User: The target is the CUB domain of human complement C1s subcomponent, and the starting binder is an antibody Fv.
Target sequence: CSGDVFTALIGEIASPNYPKPYPENSRCEYQIRLEKGFQVVVTLRREDFDVEAADSAGNCLDSLVFVAGDRQFGPYCGHGFPGPLNIETKSNALDIIFQTDLTGQKKGWKLRYHGD
Starting VH and VL: VH: QVQLVQSGAEVKKPGASVKVSCKASGYTFTSPAIHWVRQAPGQGLEWMGTILPIVGRTNYAQKFQGRVSMTRDTSTSTVYMELSSLRYEDTAVYYCAREGGFDPNSPTGYGSIRFAYWGQGTLVTVSS VL: QSVLTQPASVSGSPGQSITISCTGTSSDIGRYGYVSWYQQHPGKAPKLMIYEDSKRPSGVSSRFSGSKSGNTASLTISGLQAEDEADYYCFSDASDNNRVFGGGTKLTVL

In silico complex, binder last:
Amino acid sequence: CSGDVFTALIGEIASPNYPKPYPENSRCEYQIRLEKGFQVVVTLRREDFDVEAADSAGNCLDSLVFVAGDRQFGPYCGHGFPGPLNIETKSNALDIIFQTDLTGQKKGWKLRYHGD
Amino acid sequence: QVQLVQSGAEVKKPGASVKVSCKASGYTFTSPAIHWVRQAPGQGLEWMGTILPIVGRTNYAQKFQGRVSMTRDTSTSTVYMELSSLRYEDTAVYYCAREGGFDPNSPTGYGSIRFAYWGQGTLVTVSS
Amino acid sequence: QSVLTQPASVSGSPGQSITISCTGTSSDIGRYGYVSWYQQHPGKAPKLMIYEDSKRPSGVSSRFSGSKSGNTASLTISGLQAEDEADYYCFSDASDNNRVFGGGTKLTVL
Repeated sequence: CSGDVFTALIGEIASPNYPKPYPENSRCEYQIRLEKGFQVVVTLRREDFDVEAADSAGNCLDSLVFVAGDRQFGPYCGHGFPGPLNIETKSNALDIIFQTDLTGQKKGWKLRYHGD
Repeated sequence: QVQLVQSGAEVKKPGASVKVSCKASGYTFTSPAIHWVRQAPGQGLEWMGTILPIVGRTNYAQKFQGRVSMTRDTSTSTVYMELSSLRYEDTAVYYCAREGGFDPNSPTGYGSIRFAYWGQGTLVTVSS
Repeated sequence: QSVLTQPASVSGSPGQSITISCTGTSSDIGRYGYVSWYQQHPGKAPKLMIYEDSKRPSGVSSRFSGSKSGNTASLTISGLQAEDEADYYCFSDASDNNRVFGGGTKLTVL
């Protein structure tokens, strides 16, 4: 689940095994690389996201994070995507990082992206 | 449970460098952004920069560009701040601070709670 | 460089309400920045009191409230108590390179 590079203007990316449970103790990295002049816009529906819930202090144990240059979106976790439906990254390059530590029975996530 | 434990006080001469560590504990997988903030004696707080431990990327305040370097070691959950070419006015307490967890009521979708957890501070004294 | 302006000091008697202001430009506060407030007792690390203009983290007294209007954010402390005597800082994150604290306000409780 690492080293994938997506260059198409429209695409779909999902956690390993989606919609079956994602693996524990993993780090998955995905890269979106579009031509300059486009921004990556991520669309993630609430129902297409189920990641182990945060602890009582609100800290994600498993997390989905987007990084555009030096900007970080997330960490995101929990039942249902807690972020906005569309994330405008203002960058033609996006790194997607999914980290898991503890055992879980959650389906993970599926997102779509497009160049804008 | 979240703890940020910093290295001990240091005394340095002008022109030297200092490297302060900040060991995070209480979360084993997720490493939200870590900031460094300093406070000269009797003065206010000053943001120095941010490191994203998940990828090691940094963003430095313009004032420190060229003199500061922030790094991390994911195997020990530790971030480092190194300030070079020290001057007398760099005498300060240096804090690491971690962003808070995501707030589902936030409209931005990225960490809006910049300094939720703070280290104890590290005094760096620059003197001859 | 952007600078957030706070009064150098404010004072009040126990039981009173006081307000600390934090003023910047539209690029510091009004358009892109969420404002947070930090309390610092002498010799201690700052403590988060208010985030995203008006939200209180768990464990912070409801006597503390925040608001923002135009380019000015305000921290209001009602029912003033002796332990509220501290320095207070606002912070705005207008861009990755322009993250700035206010100059700080010393609150004295008579």
No binder here has been made or tested: the structures and the binding effects are all computed predictions. Residues are numbered sequentially along each chain. Step 1 is L:D96N, in CDR-L3. What does it do?

Advisor: L:D96N is predicted to improve binding, so it joins the template. In the starting model, L:D96 sits close to target D70, and both are negatively charged. N96 is neutral and makes no steady contact of its own. The likely benefit is relief from that repulsion. The modelled pose also shifts, and H:Y110 gains packing and an H-bond with target R71.

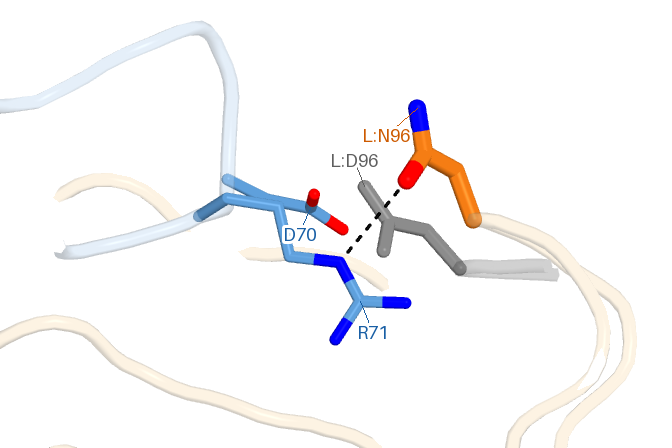
L:D96N, with the old side chain in gray, the new one in orange and target residues D70 and R71 in blue; the old binder is laid onto the new pose. These views use one predicted model apiece and draw its polar contacts as dashes; only those that persist from model to model count as bonds in the text.

User: Step 2 is H:R57A, in CDR-H2. How does the template fare without that arginine?

Advisor: Predicted affinity is lower, and R57 stays. Its side chain H-bonds to the backbone of target G69, packs against that glycine and forms a salt bridge with target D95. A57 keeps only a slight contact with G69. The probable cost is the lost charge pairing with D95, which alanine cannot replace.

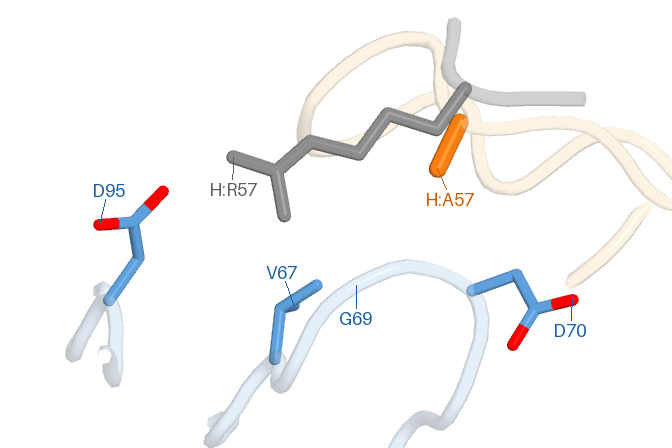
H:R57A, shown with target residues V67, G69, D70 and D95.

User: Step 3 moves to CDR-H1 with H:P32A. Is that proline needed?

Advisor: Apparently not: H:P32A ranks far better in the predictions and enters the template. The contacts don't explain so large a gain. Both P32 and A32 touch target Q72 only lightly, and H:Y110 even loses its packing and H-bond with target R71. An effect on the loop itself is possible, since proline restricts the backbone and alanine does not, but the model doesn't show this directly.

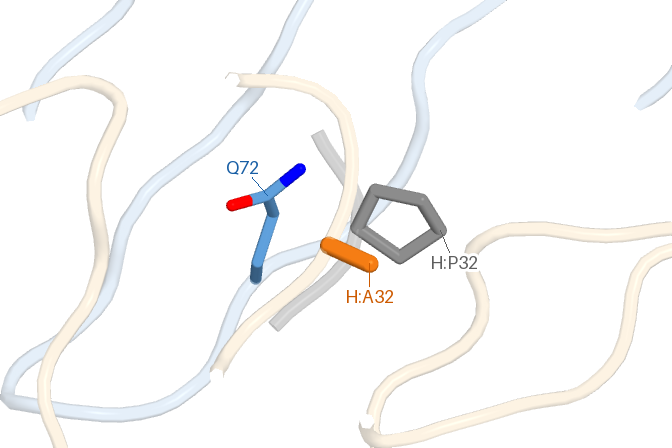
H:P32A, shown beside target residue Q72.

User: Step 4 is H:Y110F in CDR-H3, which removes only a hydroxyl. Does it matter?

Advisor: The substitution is predicted to be neutral, so the template keeps Y110. In the template, Y110 makes just light contact with target Q72 and G74. F110 packs on target R71 and F73 instead. The hydroxyl seems to contribute little here, as the tyrosine has no H-bond to the target in this model.

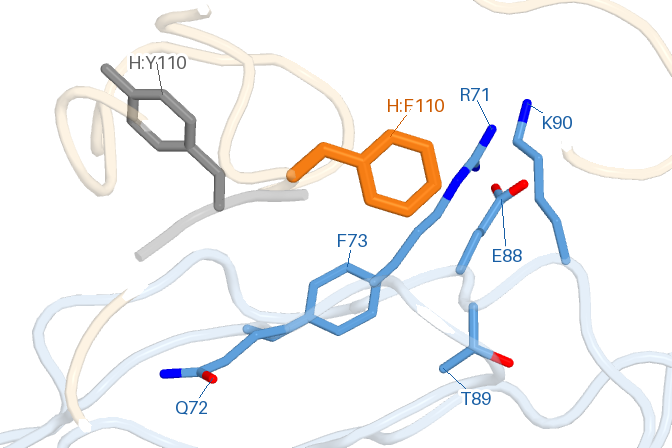
H:Y110F, with target residues R71, Q72, F73, E88, T89 and K90.

User: Step 5 makes three CDR-H3 changes together: H:F102P/Y110F/R114Y. What is the combined effect?

Advisor: There is essentially no predicted change, and none of the three is carried forward. F102 and R114 have no steady target contact in the template, and neither do P102 and Y114. F110 now packs on target P84. With so little contact at stake, a flat result is unsurprising, though opposing effects could be hidden within the set.

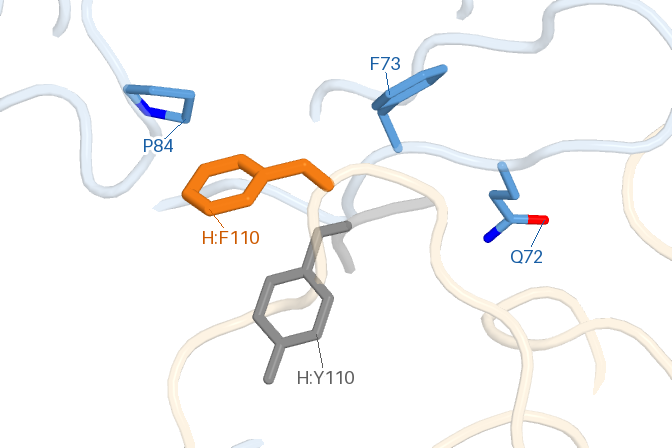
H:Y110F from the triple substitution, with target residues Q72, F73 and P84.

User: Step 6 combines two CDR-H2 changes with one in CDR-L3: H:L52H/H:I54R/L:A94R. How does the template respond?

Advisor: Badly: the set is predicted to be strongly deleterious and is dropped. In the template, H:L52 packs on target D70, while H:I54 packs on target V65 and I97 and makes a backbone H-bond to target R27. L:A94 has no steady contact. None of the three new side chains can be placed reliably in the model. Swapping greasy side chains for polar or charged ones probably hurts near V65 and I97, but the shares can't be separated.

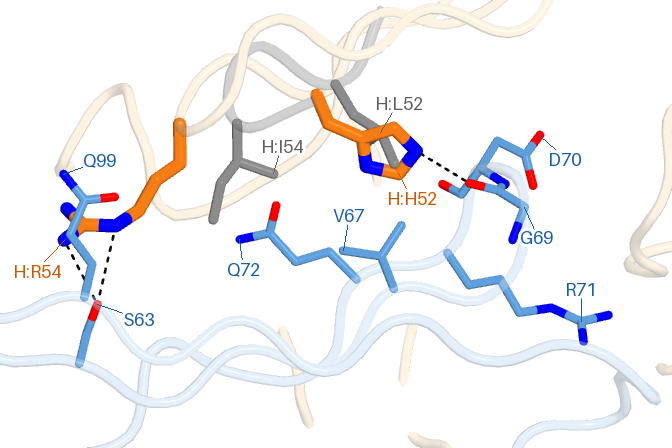
H:L52H and H:I54R, with target residues S63, V67, G69, D70, R71, Q72 and Q99.

User: Step 7 is H:Y27H, near the start of CDR-H1. Does histidine help or hurt?

Advisor: Neither: it ranks about level with the template, which keeps Y27. The tyrosine only grazes target N59, whereas H27 H-bonds to it. Elsewhere, H:G109 gains a backbone H-bond to target Y76, and H:Y110 packs on target R71. These extra contacts bring no predicted gain, perhaps because polar contacts at an interface must also pay for lost water.

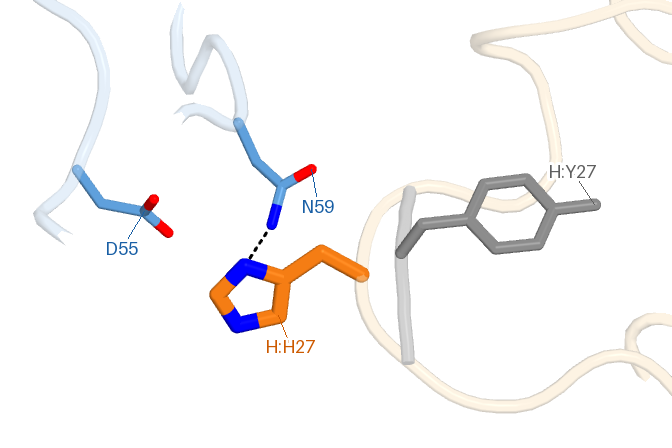
H:Y27H, with target residues D55 and N59.

User: Step 8 joins H:L52R in CDR-H2, H:G109F in CDR-H3 and L:S95T in CDR-L3. What happens?

Advisor: Predicted binding is far worse, and the template stands, even though the contacts look richer. R52 packs on target V67, D70, R71 and Q72, with H-bonds to Q72 and to the backbone of D70. F109 packs on target Y76, and T95 lightly meets target R71. However, H:R57 loses its packing on target G69 and ends up near target R33. Crowding of positive charge, with R52 beside R71 and R57 near R33, may contribute; the set doesn't reveal which substitution is responsible.

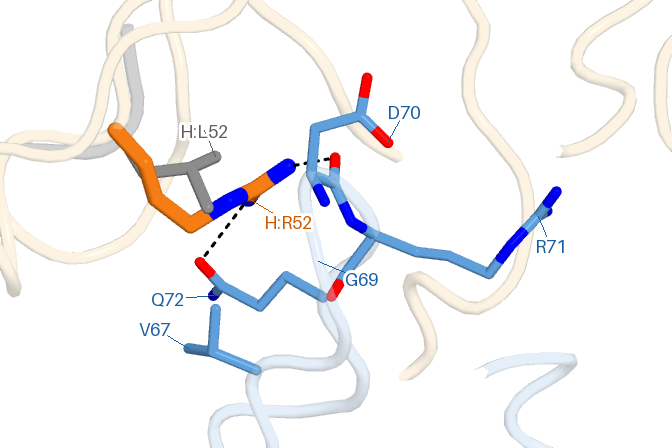
H:L52R, with target residues V67, G69, D70, R71 and Q72.

User: Step 9 tests position 109 alone, with H:G109W. Does a large aromatic pay off there?

Advisor: It is predicted to be neutral, so G109 remains. The glycine lightly touches target F73 and Y76, while W109 packs on target K90. The model therefore has room for the bulk, but the new contact adds no predicted affinity. Packing on a flexible, charged lysine may simply be worth little.

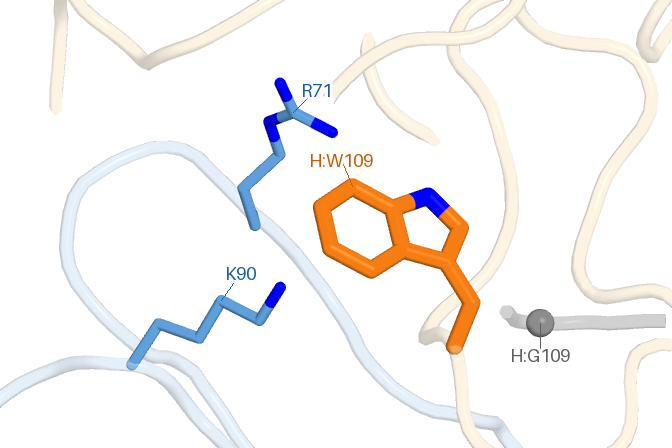
H:G109W, with target residues R71 and K90 and the old binder laid onto the new pose.

User: Step 10 is L:Y32H, in CDR-L1. What does the tyrosine contribute?

Advisor: Very little, by this prediction: the two rank about the same, and Y32 stays in the template. Y32 packs on target K90, and H32 has no steady target contact. Losing that packing costs nothing noticeable, which suggests that K90 is a marginal contact.

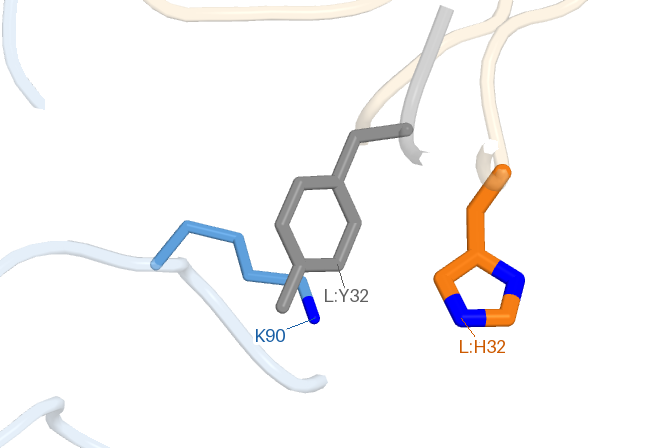
L:Y32H, with target residue K90.

User: Step 11 returns to CDR-H2 with H:L52Y on its own. Can tyrosine replace leucine?

Advisor: Not in the predictions: H:L52Y ranks far worse and is rejected. L52 packs on target D70, whereas Y52 has no reliable placement in the model. The added size or the polar hydroxyl could be the problem, and this substitution alone can't tell them apart.

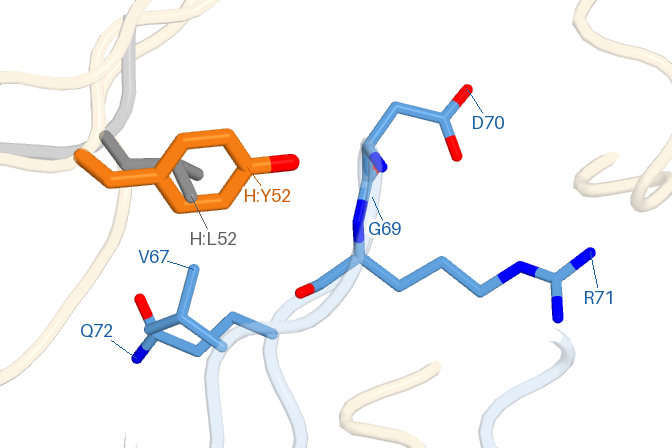
H:L52Y, with target residues V67, G69, D70, R71 and Q72.

User: Step 12 makes two neighbouring CDR-H1 changes and one in CDR-L3: H:T30I/H:S31Y/L:S95P. Do they help together?

Advisor: Together they are predicted to impair binding, and the template is unchanged. Y31 keeps the backbone H-bond to target Q72 and the packing on target P75, then adds packing on C60 and S63 and an H-bond to S63. I30 only grazes target Q72 and Q99, and position 95 has no steady contact before or after. The pose shifts, so the larger side chains may disturb the fit, but the blame can't be assigned to any one of them.

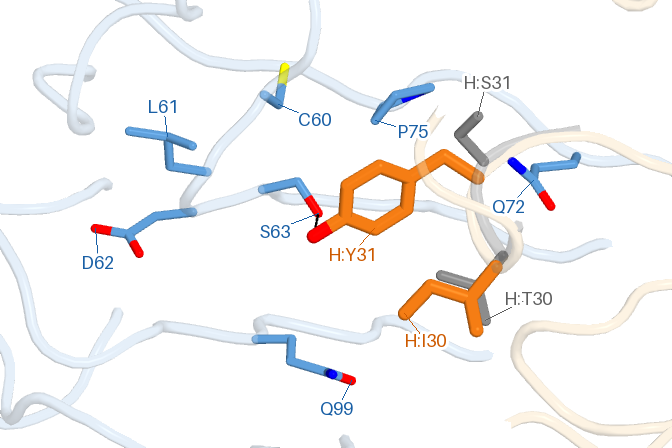
H:T30I and H:S31Y, with target residues C60, L61, D62, S63, Q72, P75 and Q99.

User: Step 13 is H:A32T, at the CDR-H1 position that now holds alanine. Is threonine tolerated?

Advisor: Predicted affinity is lower, so A32 stays. Both side chains touch target Q72 only lightly, and the model even gains packing of H:T50 on target D70 and a backbone H-bond from H:G109 to target Y76. The contacts don't account for the loss. Since proline and threonine are both bulkier than alanine, a small side chain may be what suits position 32.

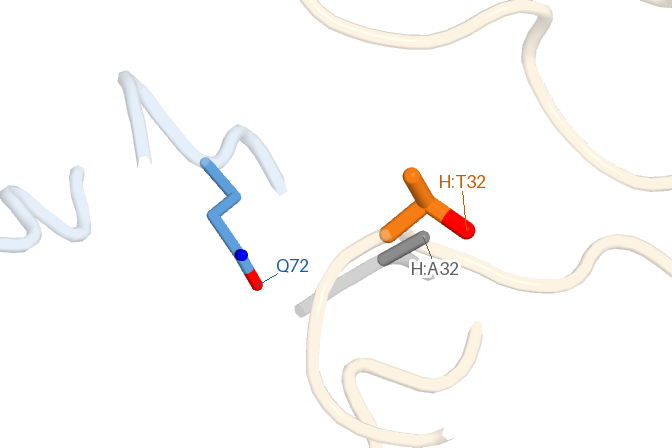
H:A32T, with target residue Q72.

User: Step 14 brings together H:T28K in CDR-H1, H:L52F in CDR-H2 and L:Y32Q in CDR-L1. What is the verdict?

Advisor: The trio is predicted to be beneficial, and all three substitutions enter the template. K28 H-bonds to the backbone of target L61, where T28 only grazed N59 and C60. F52 packs on target V67, D70, R71 and Q72, a broader patch than L52 covered. Q32 merely brushes target K90. H:R57 gives up its contacts with target G69, and H:N59 its H-bond to target D70, while L:R99 gains packing on D70. The wider aromatic packing of F52 is a plausible source of the gain, but no single substitution can be credited.

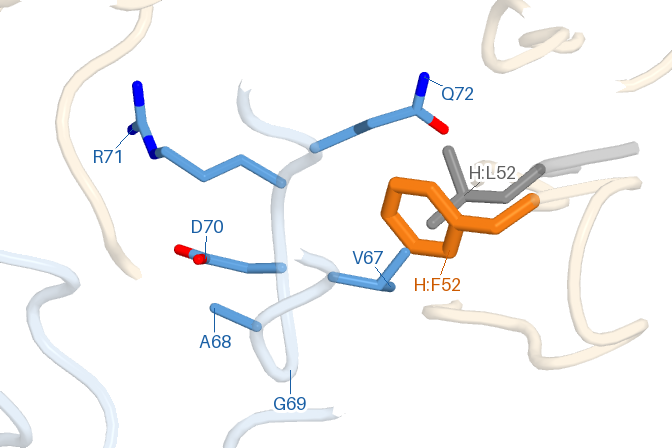
H:L52F, with target residues V67, A68, G69, D70, R71 and Q72.

User: Step 15 is L:S95N, in CDR-L3. Does the larger polar side chain do better?

Advisor: It makes no clear predicted difference, so S95 is kept. S95 H-bonds to target D70, and N95 has no steady target contact. That H-bond therefore seems dispensable, perhaps because it lies in a polar area where water can substitute.

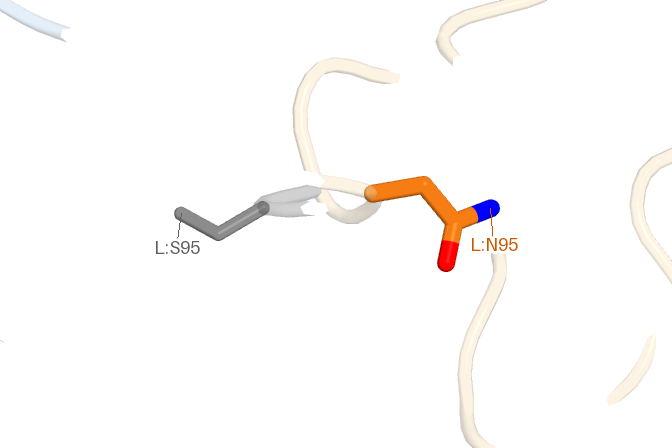
L:S95N, with the old binder laid onto the new pose and no target residue close enough to be drawn.

User: Step 16 is H:I54W, in CDR-H2. Does a bigger hydrophobic side chain fill the site better?

Advisor: No, it is predicted to be strongly deleterious, and I54 stays. W54 keeps the backbone H-bond to target R27 and packs on R27, V67 and I97, but loses V65. The pose shifts: H:F52 loses its packing on target R71 and Q72, and H:V55 its packing on I97. A new salt bridge from H:K28 to target D101 doesn't compensate. Tryptophan is probably too large for the space that isoleucine fills.

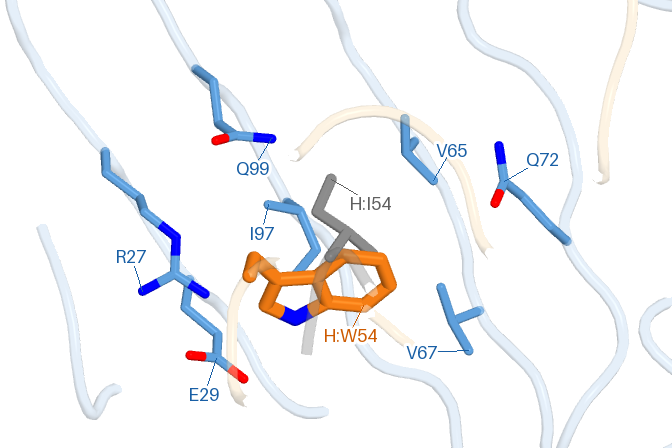
H:I54W, with target residues R27, E29, V65, V67, Q72, I97 and Q99.

User: Which design finishes best, and what does this target want from a binder?

Advisor: The template from step 14 finishes best, predicted to bind far better than the start. It carries H:T28K, H:P32A, H:L52F, L:Y32Q and L:D96N.
Final VH and VL: VH: QVQLVQSGAEVKKPGASVKVSCKASGYKFTSAAIHWVRQAPGQGLEWMGTIFPIVGRTNYAQKFQGRVSMTRDTSTSTVYMELSSLRYEDTAVYYCAREGGFDPNSPTGYGSIRFAYWGQGTLVTVSS VL: QSVLTQPASVSGSPGQSITISCTGTSSDIGRQGYVSWYQQHPGKAPKLMIYEDSKRPSGVSSRFSGSKSGNTASLTISGLQAEDEADYYCFSDASNNNRVFGGGTKLTVL

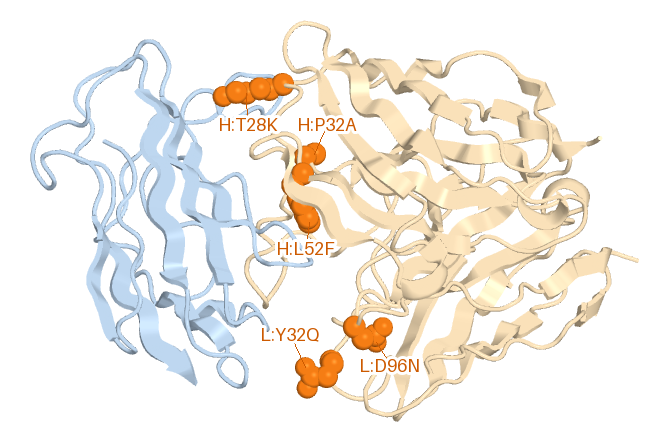
The whole final complex, with the target in pale blue, the binder in pale orange and the side chains that differ from the start as orange spheres.

The predictions favor a CDR-H2 built around a hydrophobic core. Position H:54 wants a mid-sized aliphatic such as isoleucine against target V65 and I97; tryptophan fares far worse, and arginine appears only in a failing set. H:52 favors a hydrophobic side chain: leucine serves, and phenylalanine arrives with a gain shared by two other substitutions. Tyrosine is strongly disfavored there, and histidine and arginine occur only in sets that do badly. H:R57 is worth keeping for its salt bridge with target D95.

In CDR-H1, alanine is favored at H:32 over both proline and threonine, for reasons the contacts leave open. K28 may help by reaching the backbone of target L61, though it is never tested alone. In CDR-L3, it pays to avoid a negative charge at L:96, near target D70.

Other positions look forgiving: H:27, H:109, H:110 and L:95 each accept a single substitution with little predicted change, as does L:32 beside target K90. The broader lesson is that added contacts don't guarantee better predicted binding. Keeping the hydrophobic fit and compatible charges matters more than the number of contacts.